Q: The target is a dodecin domain-containing protein from Actinomycetes: MTDRTYRVTEIVGTSAESVDEAIRNGIRRASQTLRHLDWFEVTEVRGHIEAGEVAHFQVGMKVGFRLEDA

The starting antibody Fv, with VH and VL each numbered sequentially, is: VH: EVQLVQSGAEVKKPGSSVKVSCKASGGSFYGYYISWVRQAPGQGLEWMGGINESLGEINYAQKFQGRVTITADESTSTAYMELSSLRSEDTAVYYCARDIDPEDTPSDSWGQGTLVTVSS VL: NFMLTQPHSVSESPGKTVTISCTRSSGSDGGVYFYWYQQRPGSAPTTVIYRDTERPSGVPDRFSGSIDSSSNSASLTISGLKTEDEADYYCQSFDLSLEVYVFGGGTKLTVL

The two are predicted to dock like this:
Amino acid sequence: MTDRTYRVTEIVGTSAESVDEAIRNGIRRASQTLRHLDWFEVTEVRGHIEAGEVAHFQVGMKVGFRLEDA
Amino acid sequence: EVQLVQSGAEVKKPGSSVKVSCKASGGSFYGYYISWVRQAPGQGLEWMGGINESLGEINYAQKFQGRVTITADESTSTAYMELSSLRSEDTAVYYCARDIDPEDTPSDSWGQGTLVTVSS
Amino acid sequence: NFMLTQPHSVSESPGKTVTISCTRSSGSDGGVYFYWYQQRPGSAPTTVIYRDTERPSGVPDRFSGSIDSSSNSASLTISGLKTEDEADYYCQSFDLSLEVYVFGGGTKLTVL
């Protein structure tokens, strides 16, 4: 097992369609800026309600990205 | 093929505001990060801020915090940048740019630029 | 936030190779990608390198990107220089703590 160091940051993903799509959207955005985005941890699920319907799912996540060894 | 079309050039007086639009043609910018970047005459590129409306993400460069407001309207596929309290040094070409998508052709898109001239 | 430092200008003859550097002014790069843009006179910029090393479709393979973790820097290398490569080149990265993008000051490439 290779020892690894991760930096962790928090993101929020959203989707009008589903929780899993909200997660994918957030990860896709984070992957534009962060090298070696390796894992995520869902910390919260929220939603916006309009007219008795779920308008958006909102998923808070921690994401871990691997730091390069010096 | 997505193209970003910006509103036309504007001449403004100091102390006023300008609102530049950026409309996606031939597609949508939903789910993408849209940046606003300006370039003063003879100068380099300066990132002002950006928005990903689908994620509720809005970011502003510290230099413009308090003077810039970035919004988007998904129904019209249009992003807006409003800069207030204009000064002569705000004279620049203002660009919108959509973040890259490797599966698109072209993979990224920049608007044609909007010249804003601030003079008395 | 940090600054990205580029040489003000570089020049080289057609057919030769040039390398343009981009150095982050503080700390590690924090695991954050570098991007490179080309701007020809009178035109909007276009992306020539994304995520450190990747070329968008339509960008010639004579354009390549690299990073050097030990010097906290990125480089754009253009081989087989052509006169059409004469342009301004900008690097860009992201400040994770402030959640803002930062451009380098730009490098004017002259092809003599």

A: All structures and binding changes here are computed predictions, not measurements.

Q: Would the binder bind better or worse after VL D29Y + Y101L? VL Asp29 has no steady contact, while VL Tyr101 hydrogen-bonds to target Arg29 and rests on target Thr33.

A: Worse, the predictions say. VL Tyr29 reaches target Arg7, but VL Leu101, shorter and lacking a hydroxyl, loses the tyrosine's contacts. That loss may outweigh the gain.

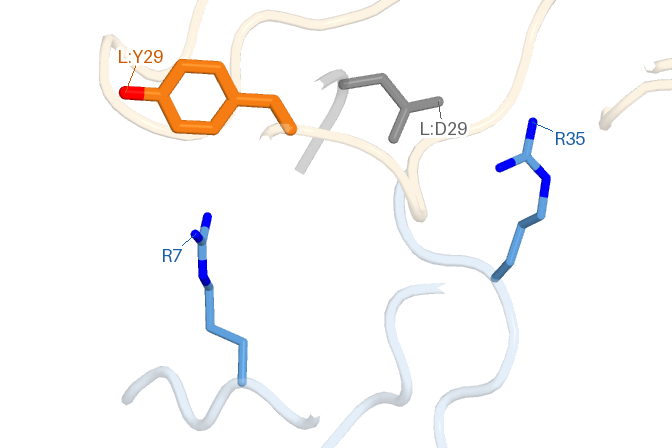
VL D29Y is shown near target Arg7 and Arg35, with the old side chain gray, the new one orange and target residues blue. Each close-up shows one of several predicted models, with close polar atoms joined by dashes; the discussion ignores those that don't recur across predictions.

Q: Claim: VH D99S with VL G30Y + G31L + V32R beats the template, meaning the best design so far. VH Asp99 lies against target Gln32, VL Gly30 grazes target Arg7 and Phe65, and the VL Gly31 and Val32 backbones hydrogen-bond to target Arg35. Agree or disagree?

A: Disagree; it is predicted to bind worse. No reliable binding arrangement emerges, so crowding of CDR-L1 by the larger side chains is only a guess.

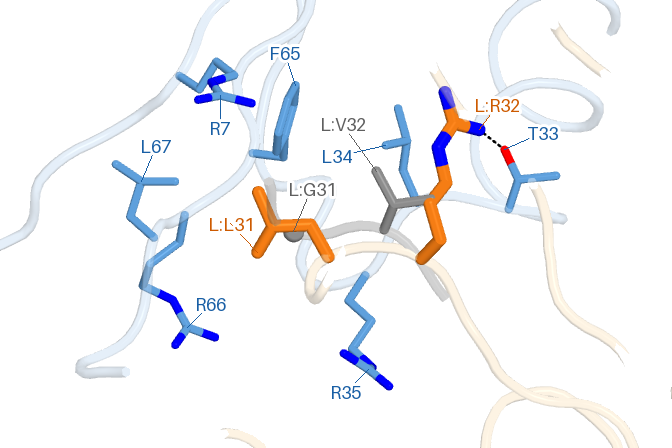
VL G31L + V32R is shown near target Leu34, Arg35 and Phe65.

Q: Does VL F34E + R51N strengthen the binder's hold? VL Phe34 brushes target Arg35, and VL Arg51 skims target Ser31 and Gln32.

A: No, predicted binding gets weaker. The variant cannot be placed with confidence, and such faint original contacts don't explain the loss.

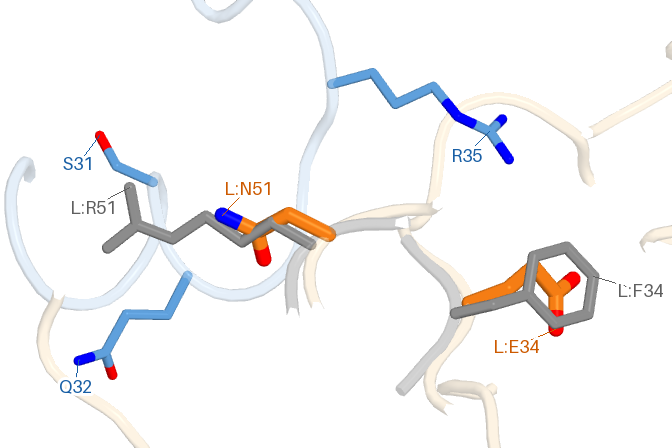
VL F34E + R51N is shown beside target Ser31, Gln32 and Arg35.

Q: Does VH L55T + VL F94T impair binding? VH Leu55 lies against target Gly13, Asn25 and Arg29, and VL Phe94 against target Thr33.

A: No; modelled binding stays about the same, and the template is unchanged. The threonines still touch target Arg29 and Thr33, and the VH Glu53 and Ser54 backbones gain hydrogen bonds to target Thr14. Possibly offsetting this, VL Leu96 loses its packing with target Leu34, as does VL Tyr101 with target Thr33.

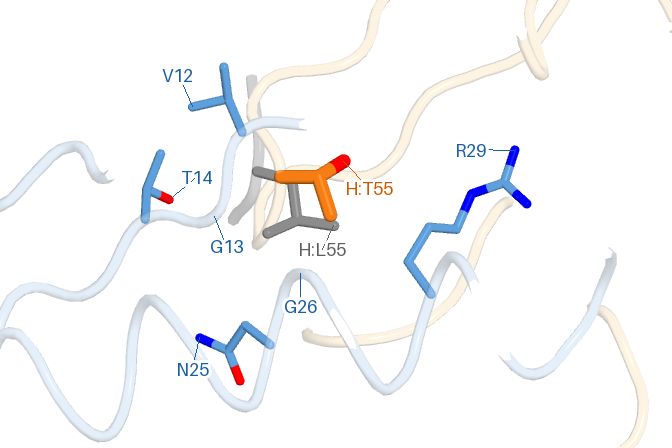
VH L55T is shown among target Thr14, Asn25 and Arg29.

Q: Rate VH N52D + I100Y as positive, negative or null for affinity. VH Asn52 only just reaches target Arg29, and VH Ile100 grazes target Gln32.

A: Null, most likely, by prediction. Both replacements remain marginal, which may be why the added charge and ring achieve little. Neither is kept.

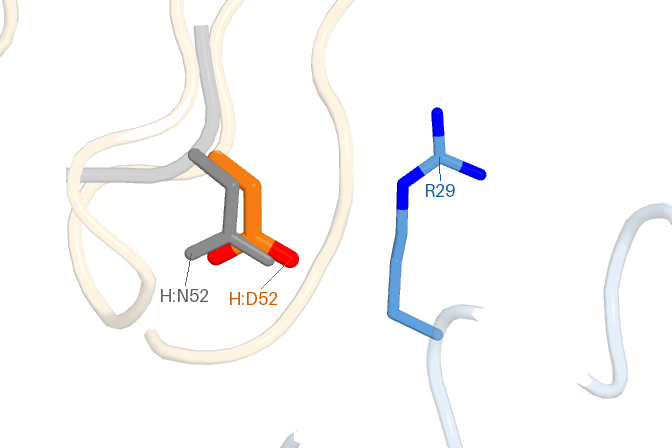
VH N52D is shown beside target Arg29.

Q: Is VH L55H + VL V32R likely to make the binder stickier? The leucine meets target Gly13, Asn25 and Arg29; the valine's backbone bonds to target Arg35.

A: No, it is predicted to be far less sticky, with no dependable pose. Both designs containing VL Arg32 lose, so positive charge near target Arg35 is a suspect, though the histidine may also fit poorly.

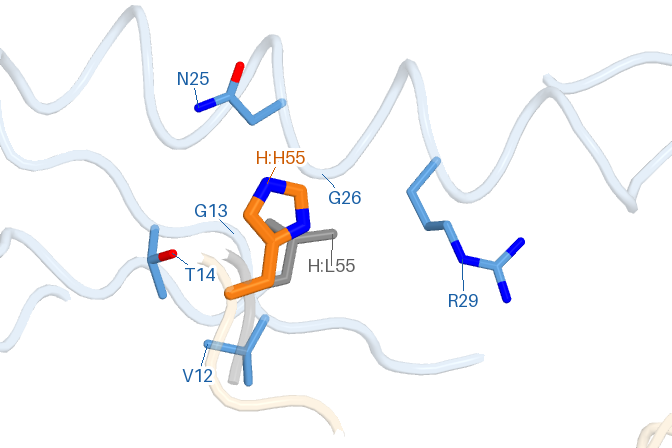
VH L55H, laid onto the earlier design's pose, is shown near target Gly13, Asn25 and Arg29.

Q: Would binding be better or worse after VH D99Y + VL G31Q? VH Asp99 touches target Gln32, and VL Gly31 pairs backbone to backbone with target Arg35.

A: Worse, as modelled. VL Gln31 keeps that bond and adds contact with target Phe65 and Leu67, but VH Tyr99 hardly reaches target Gln32. Either larger side chain could be responsible.

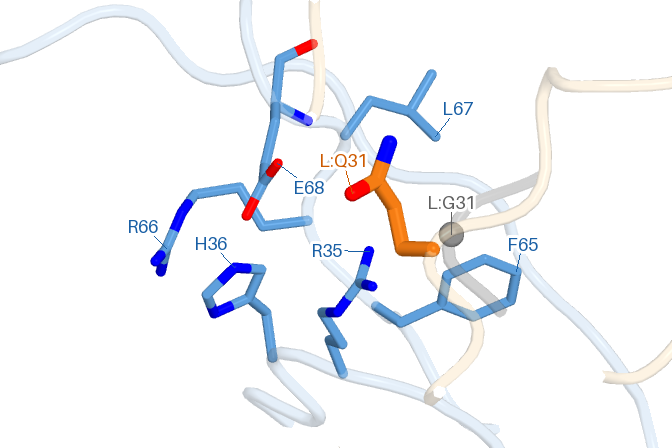
VL G31Q is shown near target Arg35, Phe65 and Leu67.

Q: Claim: VH Y33F + L55T binds better than the template. Both old residues lean on target Arg29, the leucine also on target Gly13 and Asn25. Agree or disagree?

A: Agree, it is predicted to bind better and becomes the template. Both replacements still meet target Arg29. VH Tyr30 gains a hydrogen bond to target Asn25, and the VH Glu53 and Ser54 backbones gain bonds to target Thr14. Those backbone bonds also accompany the earlier VH L55T, suggesting that the smaller threonine lets CDR-H2 settle closer, although the phenylalanine may share the credit.

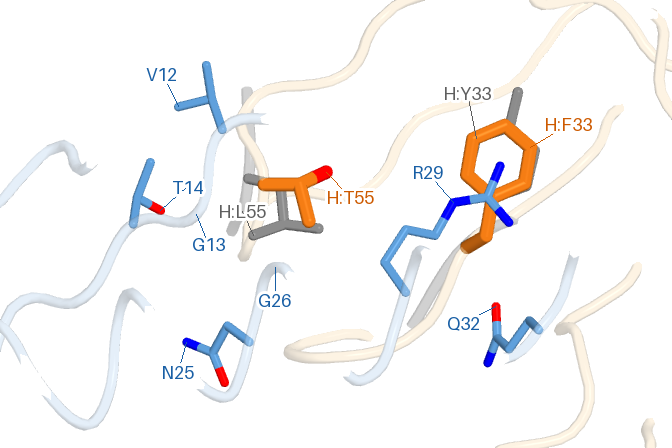
VH Y33F + L55T is shown with target Thr14, Asn25 and Arg29.

Q: Does VH P106S + VL G30D strengthen the hold? VH Pro106 has no lasting contact, and VL Gly30 skims target Arg7, Phe65 and Leu67.

A: Yes, computed binding strengthens, and both substitutions carry forward. Neither adds a direct contact, but VL Arg24 no longer sits close to the like-charged target Arg35. An aspartate may suit these arginine-rich surroundings, though an indirect effect of losing the proline is also possible.

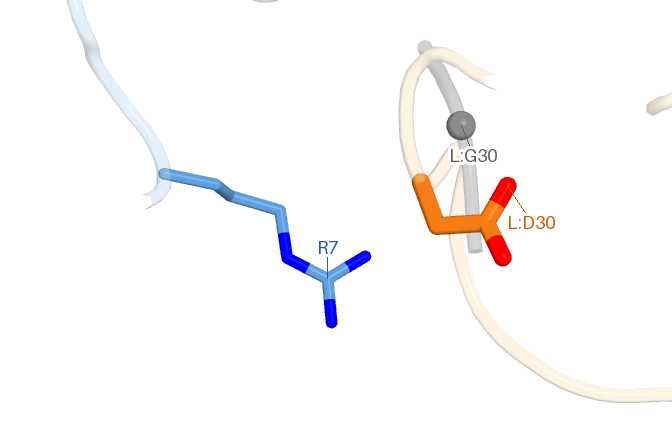
VL G30D is shown near target Arg7.

Q: Does VH G31Y + VL V32T impair binding? VH Gly31 has no regular target partner, and VL Val32 bonds through its backbone to target Arg35.

A: Yes, predicted binding is impaired. VL Thr32 keeps the bond, and VH Tyr31 meets target Asn25. However, VH Tyr30 loses its bond to that asparagine, and the recently gained backbone bonds to target Thr14 disappear. The new ring may displace its neighbours.

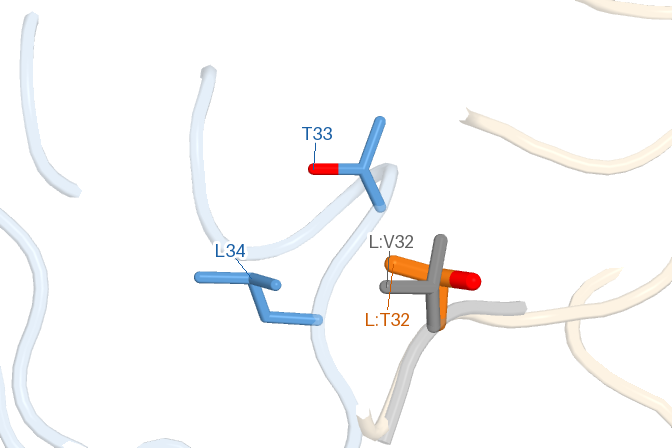
VL V32T is shown beside target Thr33 and Leu34.

Q: Rate VH D99T + VL Y101D as positive, negative or null. In this template, VH Asp99 forms a salt bridge with target Arg29 and touches target Gln32. VL Tyr101 hydrogen-bonds to that arginine and lies against it and target Thr33.

A: Negative, most likely, for computed affinity. VH Thr99 retains only target Gln32, VL Asp101 makes no steady contact, and CDR-H2 loses bonds to target Thr14. Stripping several partners from target Arg29 at once is a plausible cause.

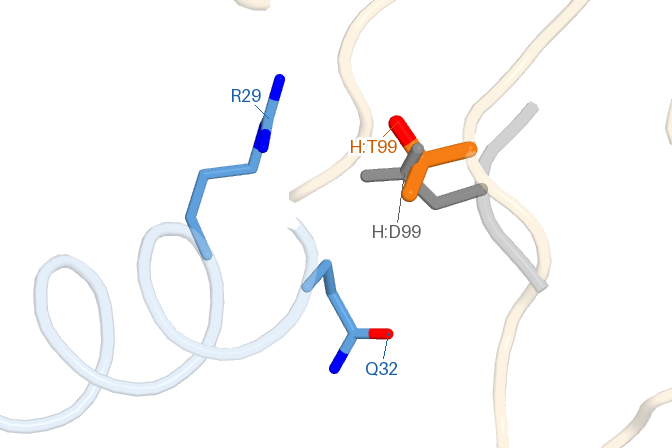
VH D99T is shown with target Arg29 and Gln32.

Q: Is VH G31Y + VL S28N likely to make the binder stickier? Neither old residue consistently touches the target.

A: No, it is expected to be less sticky. VL Asn28 stays out of contact, while VH Tyr31 again meets target Asn25 and the same bonds to target Asn25 and Thr14 vanish. The repetition with a different partner substitution points toward the tyrosine.

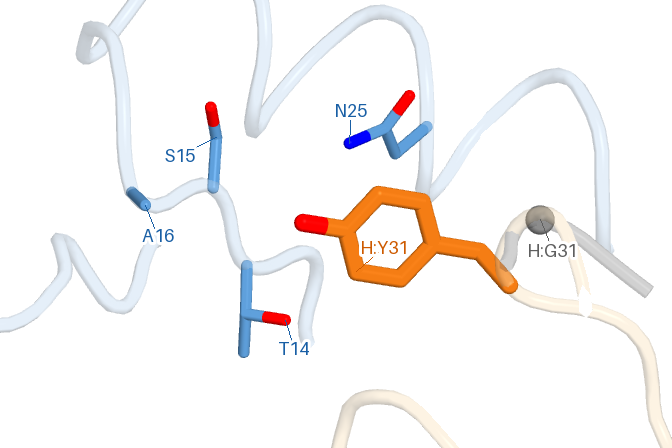
VH G31Y is shown near target Thr14, Ser15 and Asn25.

Q: Would binding be better or worse after VH S54Q + T55S? VH Ser54 makes backbone hydrogen bonds with target Thr14 and touches target Asn25; VH Thr55 rests on target Arg29.

A: Worse, according to the prediction. VH Gln54 still bonds to target Thr14, but no longer backbone to backbone, and VH Ser55 lets go of target Arg29. VH Tyr30 and Glu53 lose hydrogen bonds too. The loop's fit may depend on a small residue followed by threonine's methyl group.

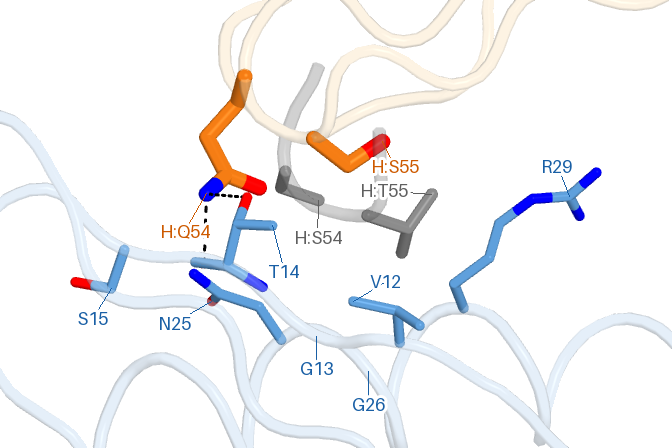
VH S54Q + T55S is shown among target Thr14, Asn25 and Arg29.

Q: Claim: VH N52S + I58L + D99T with VL V32T beats the template. VH Asn52 grazes target Arg29, VH Ile58 has no steady contact, VH Asp99 engages target Arg29 and Gln32, and the VL Val32 backbone bonds to target Arg35. Agree or disagree?

A: Agree, modelled binding is better, and this becomes the template. VH Ser52 and Leu58 stay off the target, VH Thr99 keeps target Gln32 but gives up the salt bridge, and VL Thr32 keeps its bond. A new hydrogen bond from VH Tyr30 to target Glu21 may help. No single substitution can be credited, and both threonines also appear in losing designs.

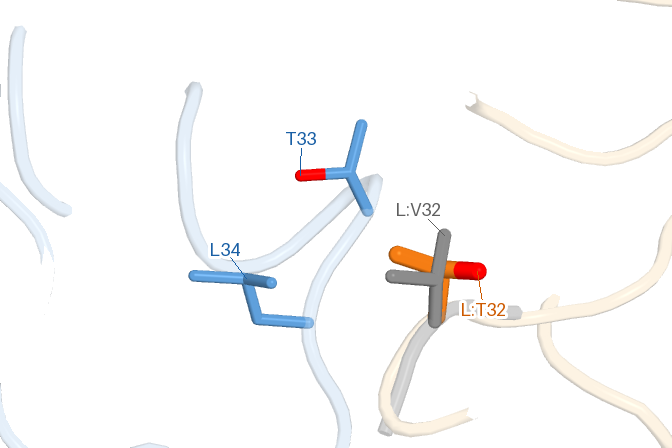
VL V32T is shown next to target Thr33 and Leu34.

Q: Does VH F33Y + T55L with VL D30G + T32V strengthen the hold? These restore starting residues. VH Phe33 and Thr55 lie against target Arg29, while VL Asp30 brushes target Arg35 and the VL Thr32 backbone bonds to it.

A: No, predicted binding gets far weaker. The restored residues make much the same contacts, but VH Tyr30, Glu53 and Ser54 lose interactions with target Glu21, Thr14 and Asn25, respectively. Some of these positions probably matter through how they place their neighbours.

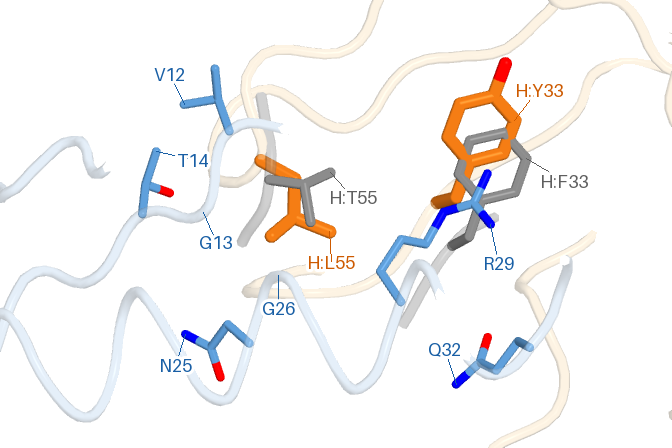
VH F33Y + T55L is shown with target Thr14, Asn25 and Arg29.

Q: Does VL D29M + F94L impair binding? VL Asp29 now forms a salt bridge with target Arg7, and VL Phe94 sits against target Thr33.

A: Yes, computed binding is badly impaired. VL Leu94 still touches target Thr33, and VL Met29 bonds through its backbone to target Arg35, but the salt bridge is gone, as is the bond from VH Tyr30 to target Glu21. The lost charge is a likely contributor, though the missing ring may matter too.

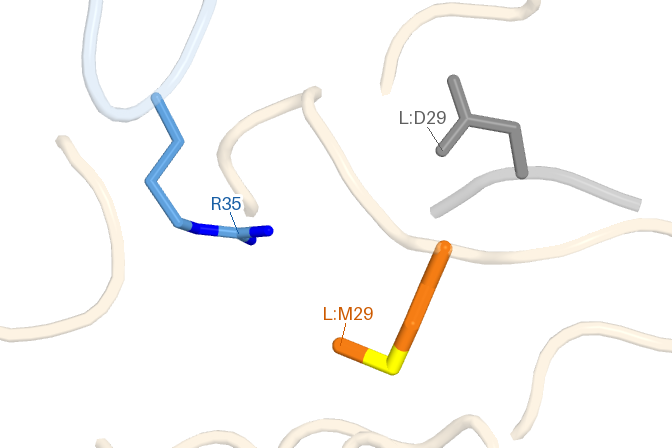
VL D29M is shown near target Arg35, with the old binder laid onto the new pose.

Q: Rate VH F33Q with VL D30E + G31F + Y33W as positive, negative or null. VH Phe33 rests on target Arg29. VL Asp30 skims target Arg35, VL Gly31 bonds to that arginine's backbone, and VL Tyr33 lies along target Gln32 through Arg35.

A: Strongly negative, the predictions indicate. VL Phe31 adds packing with target Arg7, Leu34, Phe65 and Leu67, VL Glu30 and Trp33 add hydrogen bonds, and VH Gln33 still meets target Arg29. Yet VH Tyr30 loses target Glu21, and VL Ile67 and Ser69 lose target Arg35 and Glu68. The bulk may shift the interface, but the contacts don't explain so large a drop.

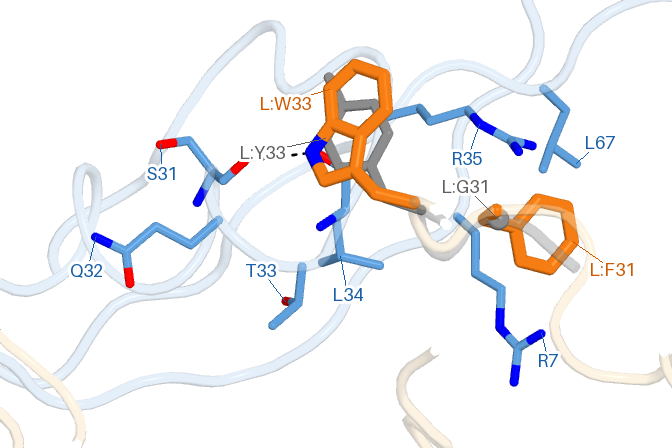
VL G31F + Y33W is shown near target Arg7, Ser31, Leu34, Arg35 and Leu67.

Q: Which design comes out best overall?

A: The one carrying VH Y33F + N52S + L55T + I58L + D99T + P106S and VL G30D + V32T, which has a confidently modelled interface and is predicted to bind far better than the start: VH: EVQLVQSGAEVKKPGSSVKVSCKASGGSFYGYFISWVRQAPGQGLEWMGGISESTGELNYAQKFQGRVTITADESTSTAYMELSSLRSEDTAVYYCARTIDPEDTSSDSWGQGTLVTVSS VL: NFMLTQPHSVSESPGKTVTISCTRSSGSDDGTYFYWYQQRPGSAPTTVIYRDTERPSGVPDRFSGSIDSSSNSASLTISGLKTEDEADYYCQSFDLSLEVYVFGGGTKLTVL

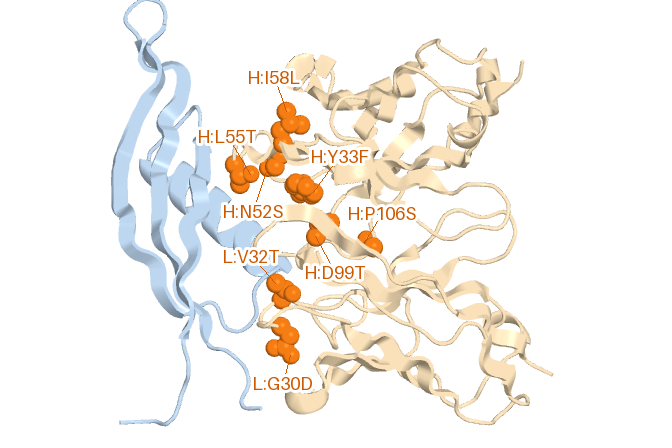
The whole final complex is shown with the target pale blue, the binder pale orange and side chains that differ from the start as orange spheres.

Q: What does this target want from a binder?

A: The predictions favor surrounding target Arg29 with packing from VH Phe33 and Thr55, a salt bridge from VH Glu57 and a hydrogen bond from VL Tyr101. Compact VH Ser54 and Thr55 appear to let the CDR-H2 backbone bond to target Thr14, while VH Tyr30 bonds to target Glu21 and Asn25.

In VL, they favor acidic partners for arginines: VL Asp29 for target Arg7 and VL Asp52 for target Arg35. The backbone of VL Gly31 through Tyr33 bonds to target Thr33 and Arg35, aromatic VL Tyr33 and Phe94 cover target Thr33, and hydrophobic VL Leu96 meets target Leu34 and Phe65.

Since the substitutions come in groups, individual cautions are inferences. Still, the predictions disfavor designs with bulk in place of VH Gly31 or VL Gly31, arginine at VL position 32, or the loss of VL Asp29 or Tyr101. They favor preserving close backbone hydrogen bonding over adding contacts with larger side chains.